# Side-chain replacements in a nanobody directed at an acyl carrier protein

The target was an acyl carrier protein from Alienimonas, possibly a single domain of it. The modelled site comprised target helix residues A14, P15, R18, A79, A82, E83, E86, S87 and A90, with loop residues H12, D32, S34, D35, D36, D37 and I92, numbered as below.

## Sequences

Target: MTASQASPDAAHPAPAIRAFVHEQFPLAAQRDLSDDDSLLDSGAVDSLGILDLVGFLESRFEIQIADEDVVGEHFDSVAAMAEFVESKRAGI

Starting nanobody: QVQLQESGGGLVQAGGSLRLSCAASGITSSSNPMAWYRQTPGKQRERIAIIFRNGNTAYVDSVKGRFTISRDDAKNTMYLQMNSLIPEDTAVYYCNLYSYGRREGEDFWGRGTQVTVSS

Here is the predicted structure of the unmutated complex.
């Protein structure tokens, strides 16, 4: 049980997304934003940053993100992006 | 500190139904994603159903149409309704909750509940 994150299920996407956000957006790292903190309202990510996030999610998690999926509901926080990635992996 | 407690397991004949419950305590925010896993001896633990923060659900093919995951946020309790049970459903069923965090998130697990389906 204690080693379940090395299980055959893919690792939860949040740690990789968090790492990318903190590396690519200095304000997010400086402010130590939590997974639920708004990246847009905090000013850590702007519209060009959203494009970087789309590219990262597609590449890292091997998913396709349609234009209609590029909305704040999915991209406003690390948690929102993690939930979105998980739903795409599950075929939703 | 998050604690998860499963209940509702037991022995049931093939074709029967069981409802599993997972009570969560120690959570500070609403609606964390939660899932049911199961494990048979000698095999790896398998996620069979998940309920996301927004209420969407997903299932592995082997349980689609027979199992239904749901959540009562007021009680911090997740359920798994298992219908049309078959002997292959015999396993220990584990409740899982993922808690988002500042530097790292963490999976929390219950102790498991045995479900045994006799033919």
């Amino acid at each position: 049980m204690t080693a379940s994150q090395a299980s055959p299920d893919a690792a939860h996407p949040a740690p990789a997304i968090r790492a990318f956000v903190h590396e690519q957006f200095p304000l997010a790292a400086q402010r130590d934003l939590s997974d639920d903190d708004s990246l847009l309202d905090s000013g850590a990510v702007d519209s060009l940053g959203i494009l970087d996030l789309v590219g990262f999610l597609e590449s890292r998690f091997e998913i396709q993100i349609a234009d209609e999926d590029v909305v704040g509901e999915h991209f406003d926080s690390v948690a929102a992006m993690a939930e979105f990635v998980e739903s795409k992996r599950a075929g939703i | 500190q998050v604690q998860l407690q499963e209940s509702g397991g037991g022995l049931v004949q093939a074709g029967g139904s069981l409802r599993l419950s997972c009570a969560a305590s120690g959570i500070t925010s609403s609606s964390n994603p939660m899932a049911w896993y199961r494990q048979t001896p000698g095999k790896q633990r398998e996620r069979i159903a998940i309920i996301f923060r927004n209420g969407n659900t997903a299932y592995v093919d082997s349980v689609k149409g027979r199992f239904t995951i749901s959540r009562d946020d007021a009680k911090n309790t997740m359920y798994l309704q298992m219908n049309s049970l078959i002997p292959e459903d015999t396993a220990v069923y584990y409740c899982n909750l993922y808690s988002y965090g500042r530097r790292e998130g963490e999976d929390f697990w219950g102790r498991g509940t045995q479900v045994t389906v006799s033919s």

Numbering was sequential along each chain and followed no antibody scheme. All structures, and all judgments of stronger or weaker binding, were computed rather than measured. Every replacement was made in the binder, and each candidate was compared with the parent sequence, the best design up to that point.

## R53K and A58G

In CDR2, R53 formed a salt bridge with target D36 and both packed and made a backbone hydrogen bond with target E83; A58 rested against target I92. The variant was predicted to bind less strongly than the parent sequence. It had no reliable docked structure. Lysine may have reproduced arginine's reach poorly, or glycine may have loosened the backbone.

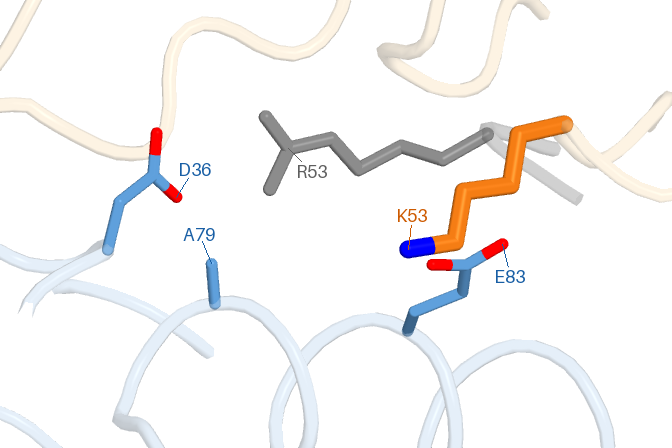
R53K near target D36, A79 and E83, with the old side chain gray, the new one orange and target residues blue. Only one of the repeated predictions is pictured each time, with dashes for its possible hydrogen bonds; some don't hold up in repeat predictions, and the text doesn't count them.

## Y98N and G105Q

In CDR3, Y98 lay against target H12 and A14, while G105 grazed target R18. These replacements rendered the binder less sticky in the model. Its placement became uncertain, possibly because asparagine could not cover the surface that the ring had.

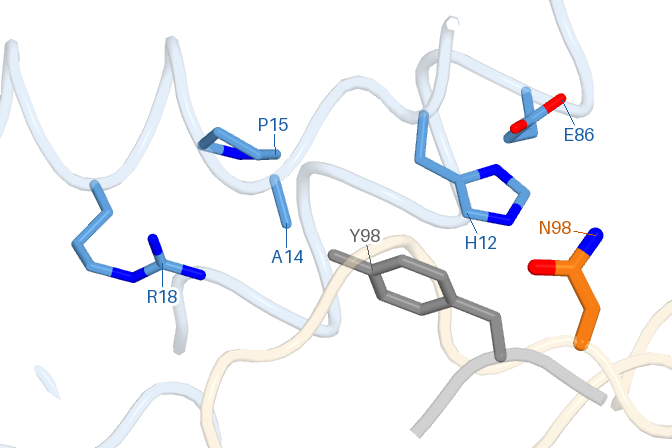
Y98N beside target H12, A14, P15, R18 and E86.

## F52W and R102K

F52 of CDR2 contacted target E83, E86, S87 and I92. R102 of CDR3 made a salt bridge to target D32, hydrogen-bonded to its backbone and touched target S34. This candidate likely ranked below the parent sequence as a binder. No dependable pose emerged; either tryptophan's bulk or lysine's more limited hydrogen bonding could have been responsible.

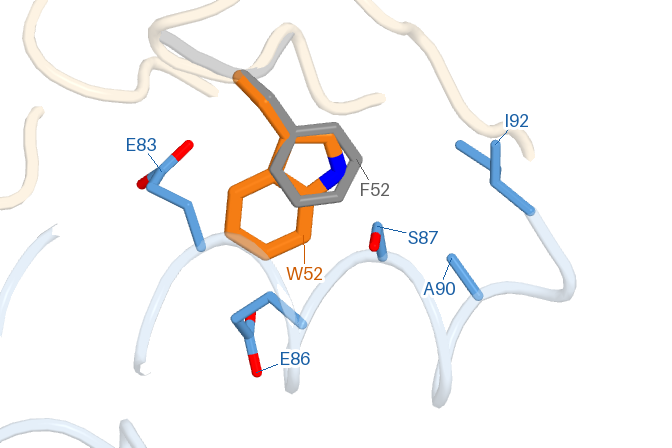
F52W, overlaid on the earlier pose, with target E83, E86, S87, A90 and I92.

## P33A and Y98S

P33 of CDR1 sat against target E83, and Y98 covered target H12 and A14. Where both were replaced, predicted affinity slipped. The complex could not be modelled with confidence, perhaps because both side chains offered less packing surface.

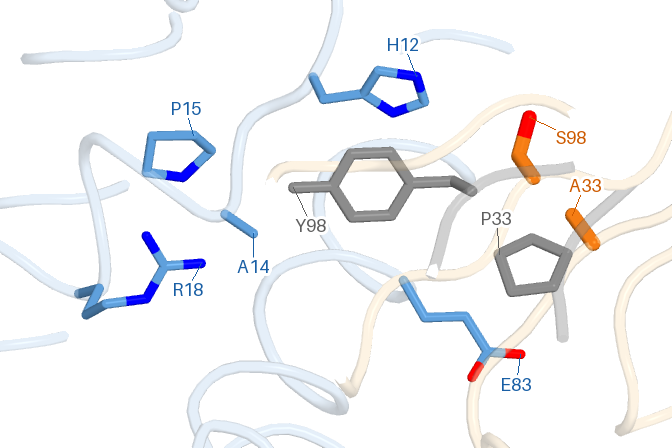
P33A and Y98S with target H12, A14, P15, R18 and E83.

## Y100F

Y100 of CDR3 nestled among target H12, A14, D35, A79, A82 and E83, and hydrogen-bonded to E83. The binder bearing Y100F was expected to stick less well than the parent sequence. Its position was unresolved. Only the hydroxyl had been removed, suggesting that its bond to target E83 helped anchor the ring.

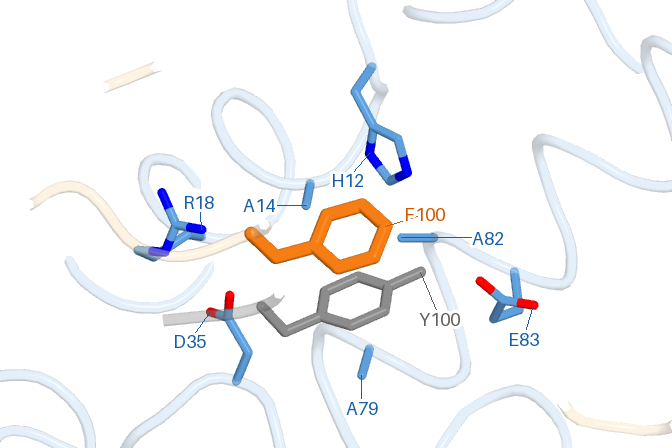
Y100F, overlaid on the earlier pose, among target H12, A14, D35, A79, A82 and E83.

## G101S and R102H

G101 of CDR3 hydrogen-bonded through its backbone to target D35, and R102 engaged target D32 and S34. The model indicated a weakened interface. No trustworthy arrangement was found. Serine may have disturbed the backbone geometry, while histidine, usually neutral, would have given up the salt bridge.

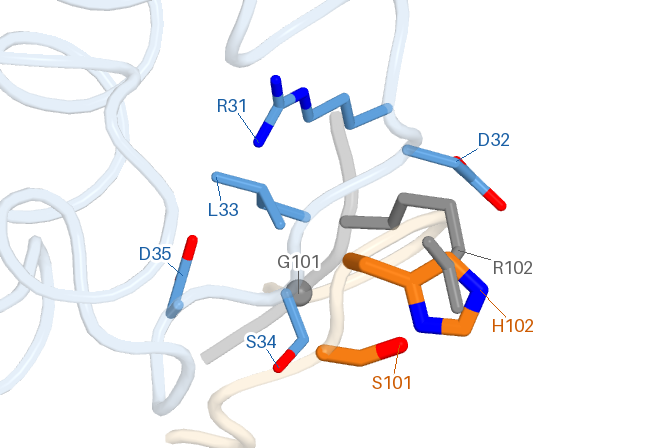
G101S and R102H along target R31 to D35.

## R103G

R103 of CDR3 made a salt bridge with target D32 and a backbone hydrogen bond to target R18. The variant was predicted to bind far more strongly and became the parent sequence. G103 kept the backbone bond, but the salt bridge disappeared, as did the contact of binder F52 with target E83. These losses did not explain the gain. Glycine may have relaxed the loop or removed repulsion from target R18.

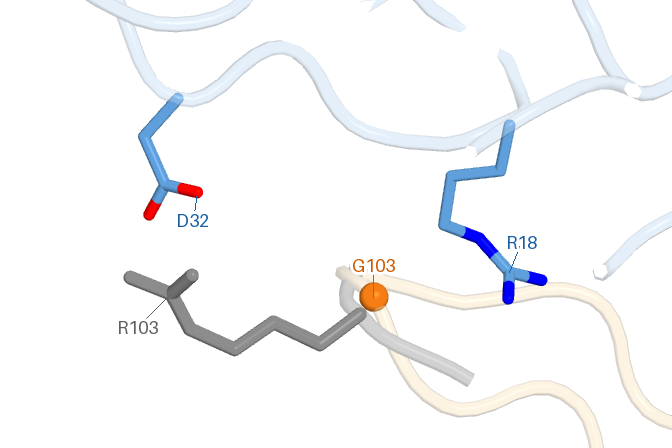
R103G near target R18 and D32.

## N56R and Y100F

N56 of CDR2 only brushed target I92, whereas Y100 packed broadly and hydrogen-bonded to target E83. The pair made the binder much less sticky in the model. Docking was inconclusive. The earlier Y100F result made the missing hydroxyl a plausible cause, although R56 could have contributed.

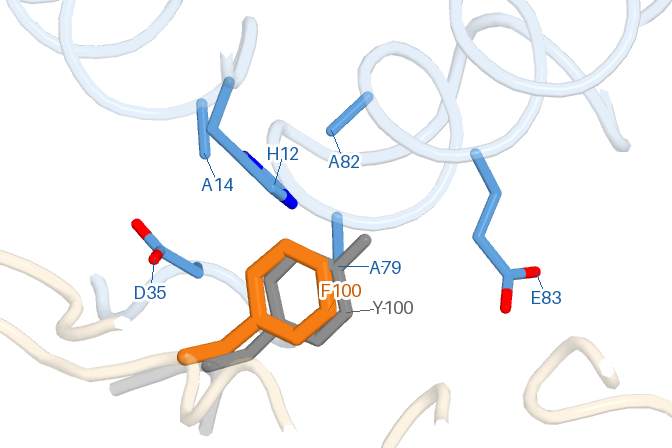
Y100F with target H12, A14, D35, A79, A82 and E83.

## R53K and G101K

R53 engaged target D36 and E83, and the G101 backbone paired with target D35. With lysine at both positions, the binder likely ranked far below the parent sequence. It lacked a credible pose. Added positive charge evidently did not suffice on this acidic surface, perhaps because local geometry mattered more.

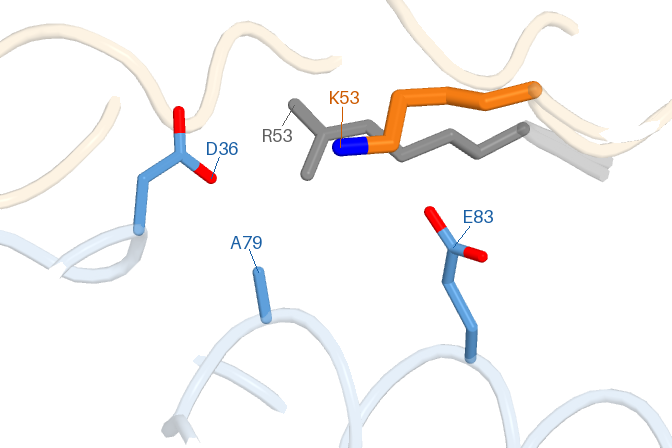
R53K beside target D36, A79 and E83.

## P33Y and N56V

P33 contacted target E83, and N56 lay at the margin of target I92. Computed affinity fell steeply when both were replaced. The binder could not be placed reliably. Tyrosine may have crowded the interface, or branched valine may have strained CDR2.

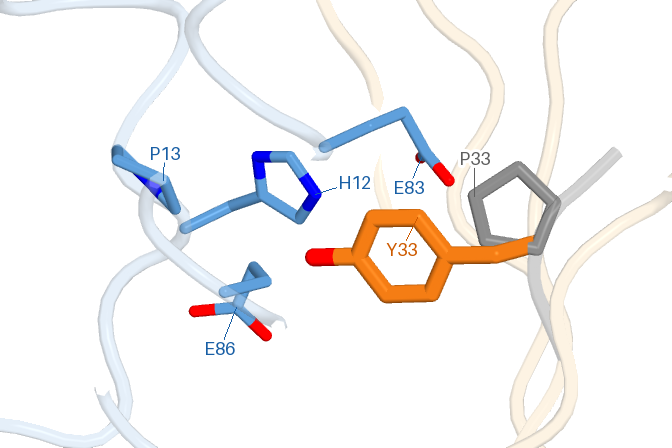
P33Y, overlaid on the earlier pose, near target H12, P13, E83 and E86.

## N56R

N56 made only glancing contact with target I92. The binder bearing N56R alone was predicted to stick worse than the parent sequence. R56 nevertheless packed against target I92 and hydrogen-bonded to its backbone, so the contacts did not account for the decline.

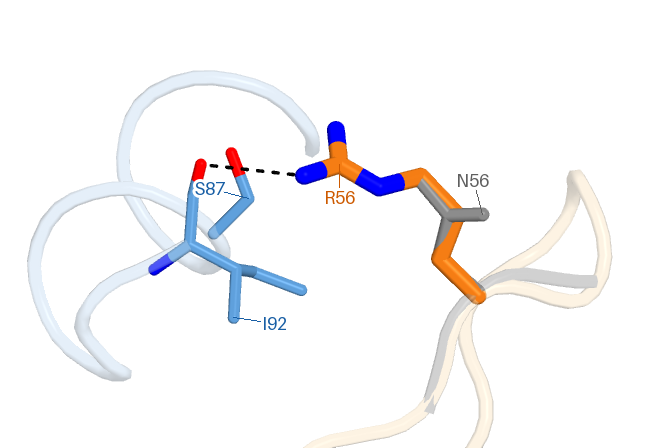
N56R beside target S87 and I92.

## P33L and G103R

P33 touched target E83, and G103 made a backbone hydrogen bond to target R18. According to the model, these replacements weakened the interface. The pose shifted, L33 reached target H12 as well as E83, and R103 regained its salt bridge with target D32. Binder S31, F52 and R53 gained contacts with target D36, E83 and A79, respectively, while Y100 lost target A82. Reversing the favorable R103G replacement probably contributed, though leucine's effect was not isolated.

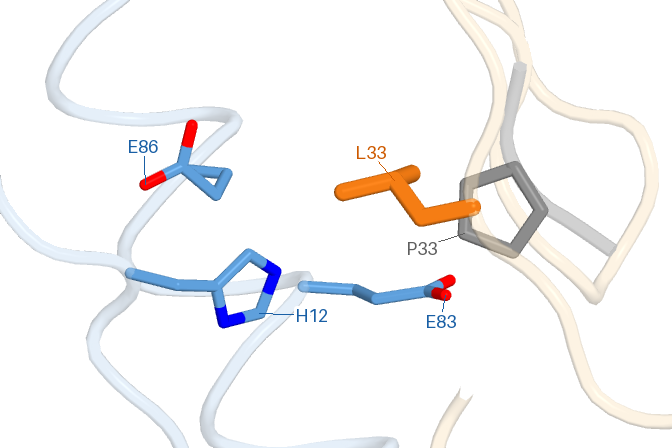
P33L with target H12, E83 and E86.

## R102H

R102 packed against target D32 and S34, and held D32 by a salt bridge and a hydrogen bond to its backbone. Predicted binding was weaker than that of the parent sequence. H102 preserved the packing and the bond to the target backbone, but an ordinary hydrogen bond replaced the salt bridge, suggesting that the charge mattered.

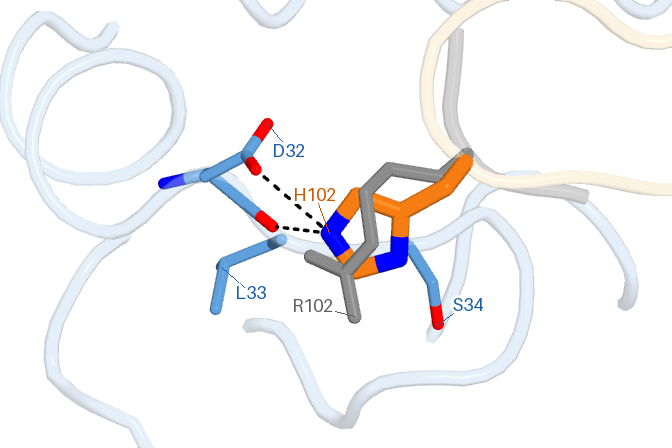
R102H against target D32, L33 and S34.

## G101F

G101 lay close to target D35, with their backbones hydrogen-bonded. Phenylalanine rendered the binder far less sticky in the model. No convincing complex resulted. As with serine and lysine, a side chain here may have obstructed the close approach that glycine allowed.

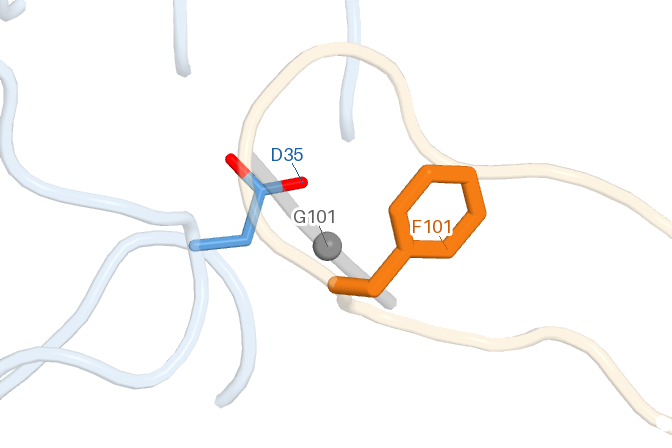
G101F next to target D35.

## R102E

R102 paired its positive charge with target D32, bonded to that residue's backbone and touched target S34. With R102E, the binder likely ranked below the parent sequence. E102 retained only the S34 contact, and binder G101 lost its backbone pairing with target D35. Repulsion between carboxylates probably pushed the loop away.

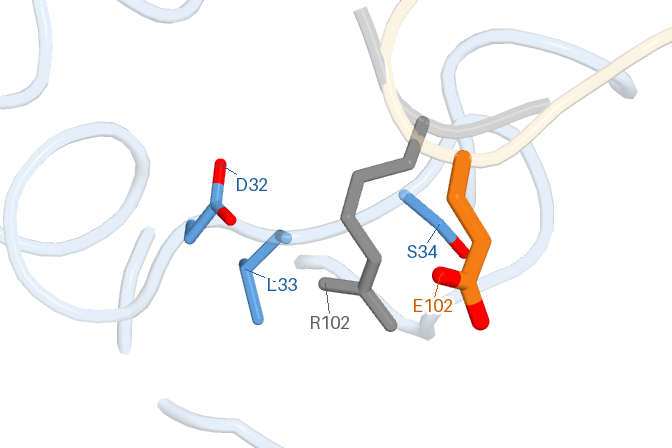
R102E near target D32, L33 and S34.

## N56R and Y98W

N56 skimmed target I92, and Y98 rested on target H12 and A14. Where both were replaced, predicted affinity climbed sharply, and this candidate became the parent sequence. R56 again packed against target I92 and bonded to its backbone. W98 extended the ring contacts to target P15, while binder R102 lost its packing with target D32. Since N56R alone had been unfavorable, the gain probably came from the broader indole ring or from the combination; Y98W was not tested alone.

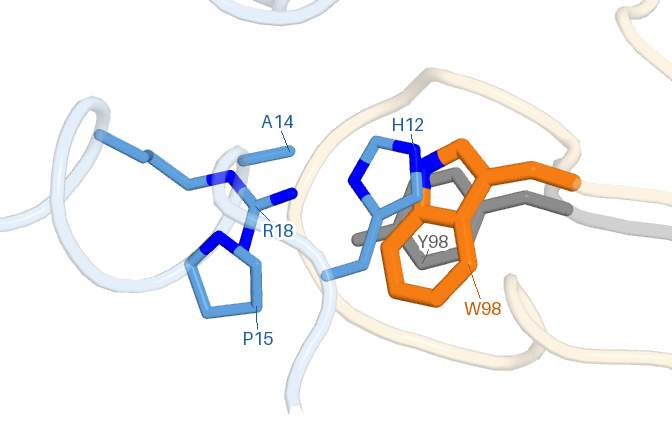
Y98W with target H12, A14, P15 and R18.

## R102M

R102 retained its salt bridge and hydrogen bond to target D32 and its contact with target S34. The binder bearing R102M was expected to stick far worse than the parent sequence. M102 packed against both residues without polar bonds, and binder G103 picked up a backbone hydrogen bond to target R18. A long, uncharged side chain apparently could not substitute for the guanidinium group.

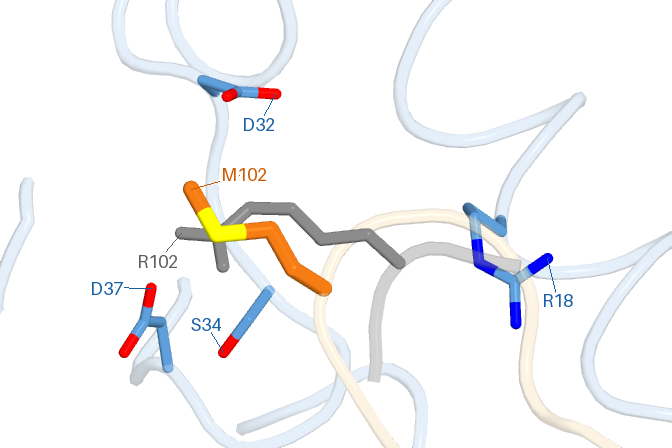
R102M among target R18, D32, S34 and D37.

## F52L and Y100F

F52 spanned target E86, S87, A90 and I92, and Y100 hydrogen-bonded to target E83 amid extensive packing. The model indicated a greatly weakened interface. L52 touched only target E83 and S87, while F100 kept its packing but lost the hydrogen bond. Binder A58 and R102 gained contacts with target A90 and D32, respectively. Reduced coverage at position 52 and the missing hydroxyl may both have contributed.

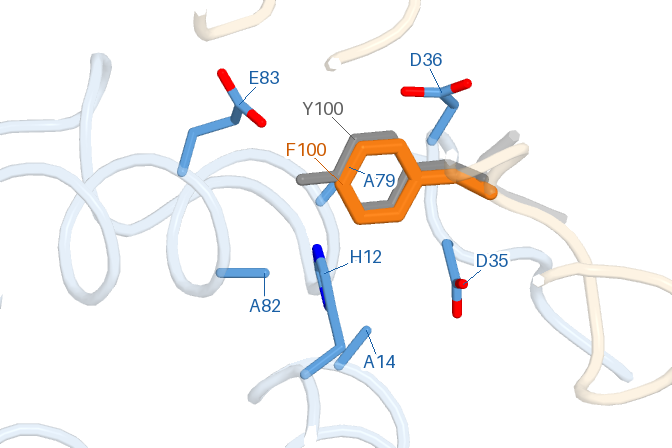
Y100F surrounded by target H12, A14, D35, D36, A79, A82 and E83.

## F52Y and W98L

F52 lay across target E86, S87, A90 and I92, and W98 covered target H12, A14 and P15. The variant was predicted to bind far less strongly than the parent sequence. Its binding mode remained undefined. Leucine lacked the broad, flat ring, and tyrosine may have brought a hydroxyl into a poorly suited spot; the effects were not separated.

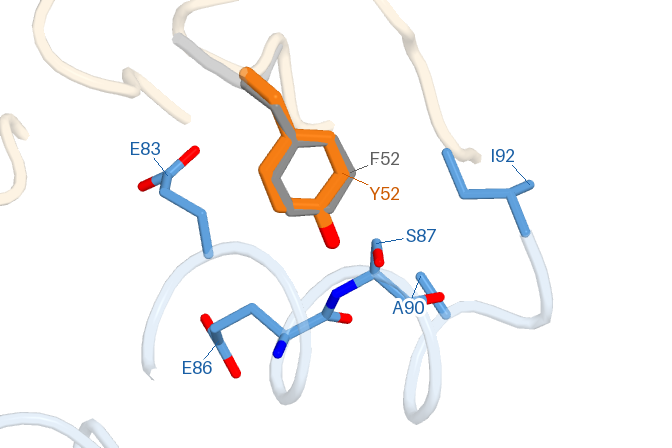
F52Y, overlaid on the earlier pose, with target E83, E86, S87, A90 and I92.

## Final design and target preferences

The best design carried N56R, Y98W and R103G. Its interface was modelled with confidence, and its predicted binding was far better than that of the starting nanobody.

Final nanobody: QVQLQESGGGLVQAGGSLRLSCAASGITSSSNPMAWYRQTPGKQRERIAIIFRNGRTAYVDSVKGRFTISRDDAKNTMYLQMNSLIPEDTAVYYCNLWSYGRGEGEDFWGRGTQVTVSS

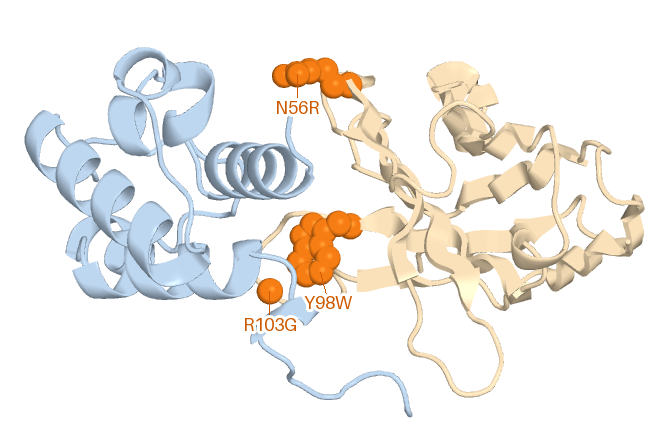
The final complex, with the target pale blue, the binder pale orange and side chains differing from the start as orange spheres.

The predictions favored aromatic side chains against the target's helices: binder W98 over target H12, A14 and P15; Y100 near target A79 and A82, with its hydroxyl available to E83; and F52 across target E86, S87, A90 and I92. They also favored arginine facing particular acids, with binder R102 at target D32 and R53 at target D36. Binder R47 bridged to target E86, and E106 to target R18 despite lying near the like-charged D35, but neither was varied. Glycine was preferred in CDR3, at position 101 for backbone pairing with target D35 and at position 103 in place of arginine. Binder P33 remained against target E83, and R56, at target I92, was favored only together with W98.

The predictions argued against removing the Y100 hydroxyl, adding a side chain at binder position 101, or placing a neutral or acidic residue at position 102. Smaller residues at 98 and replacements at 33, 52 and 53 also fared poorly, although these were tested only in pairs. Extra contacts, even a salt bridge, did not by themselves ensure better predicted binding.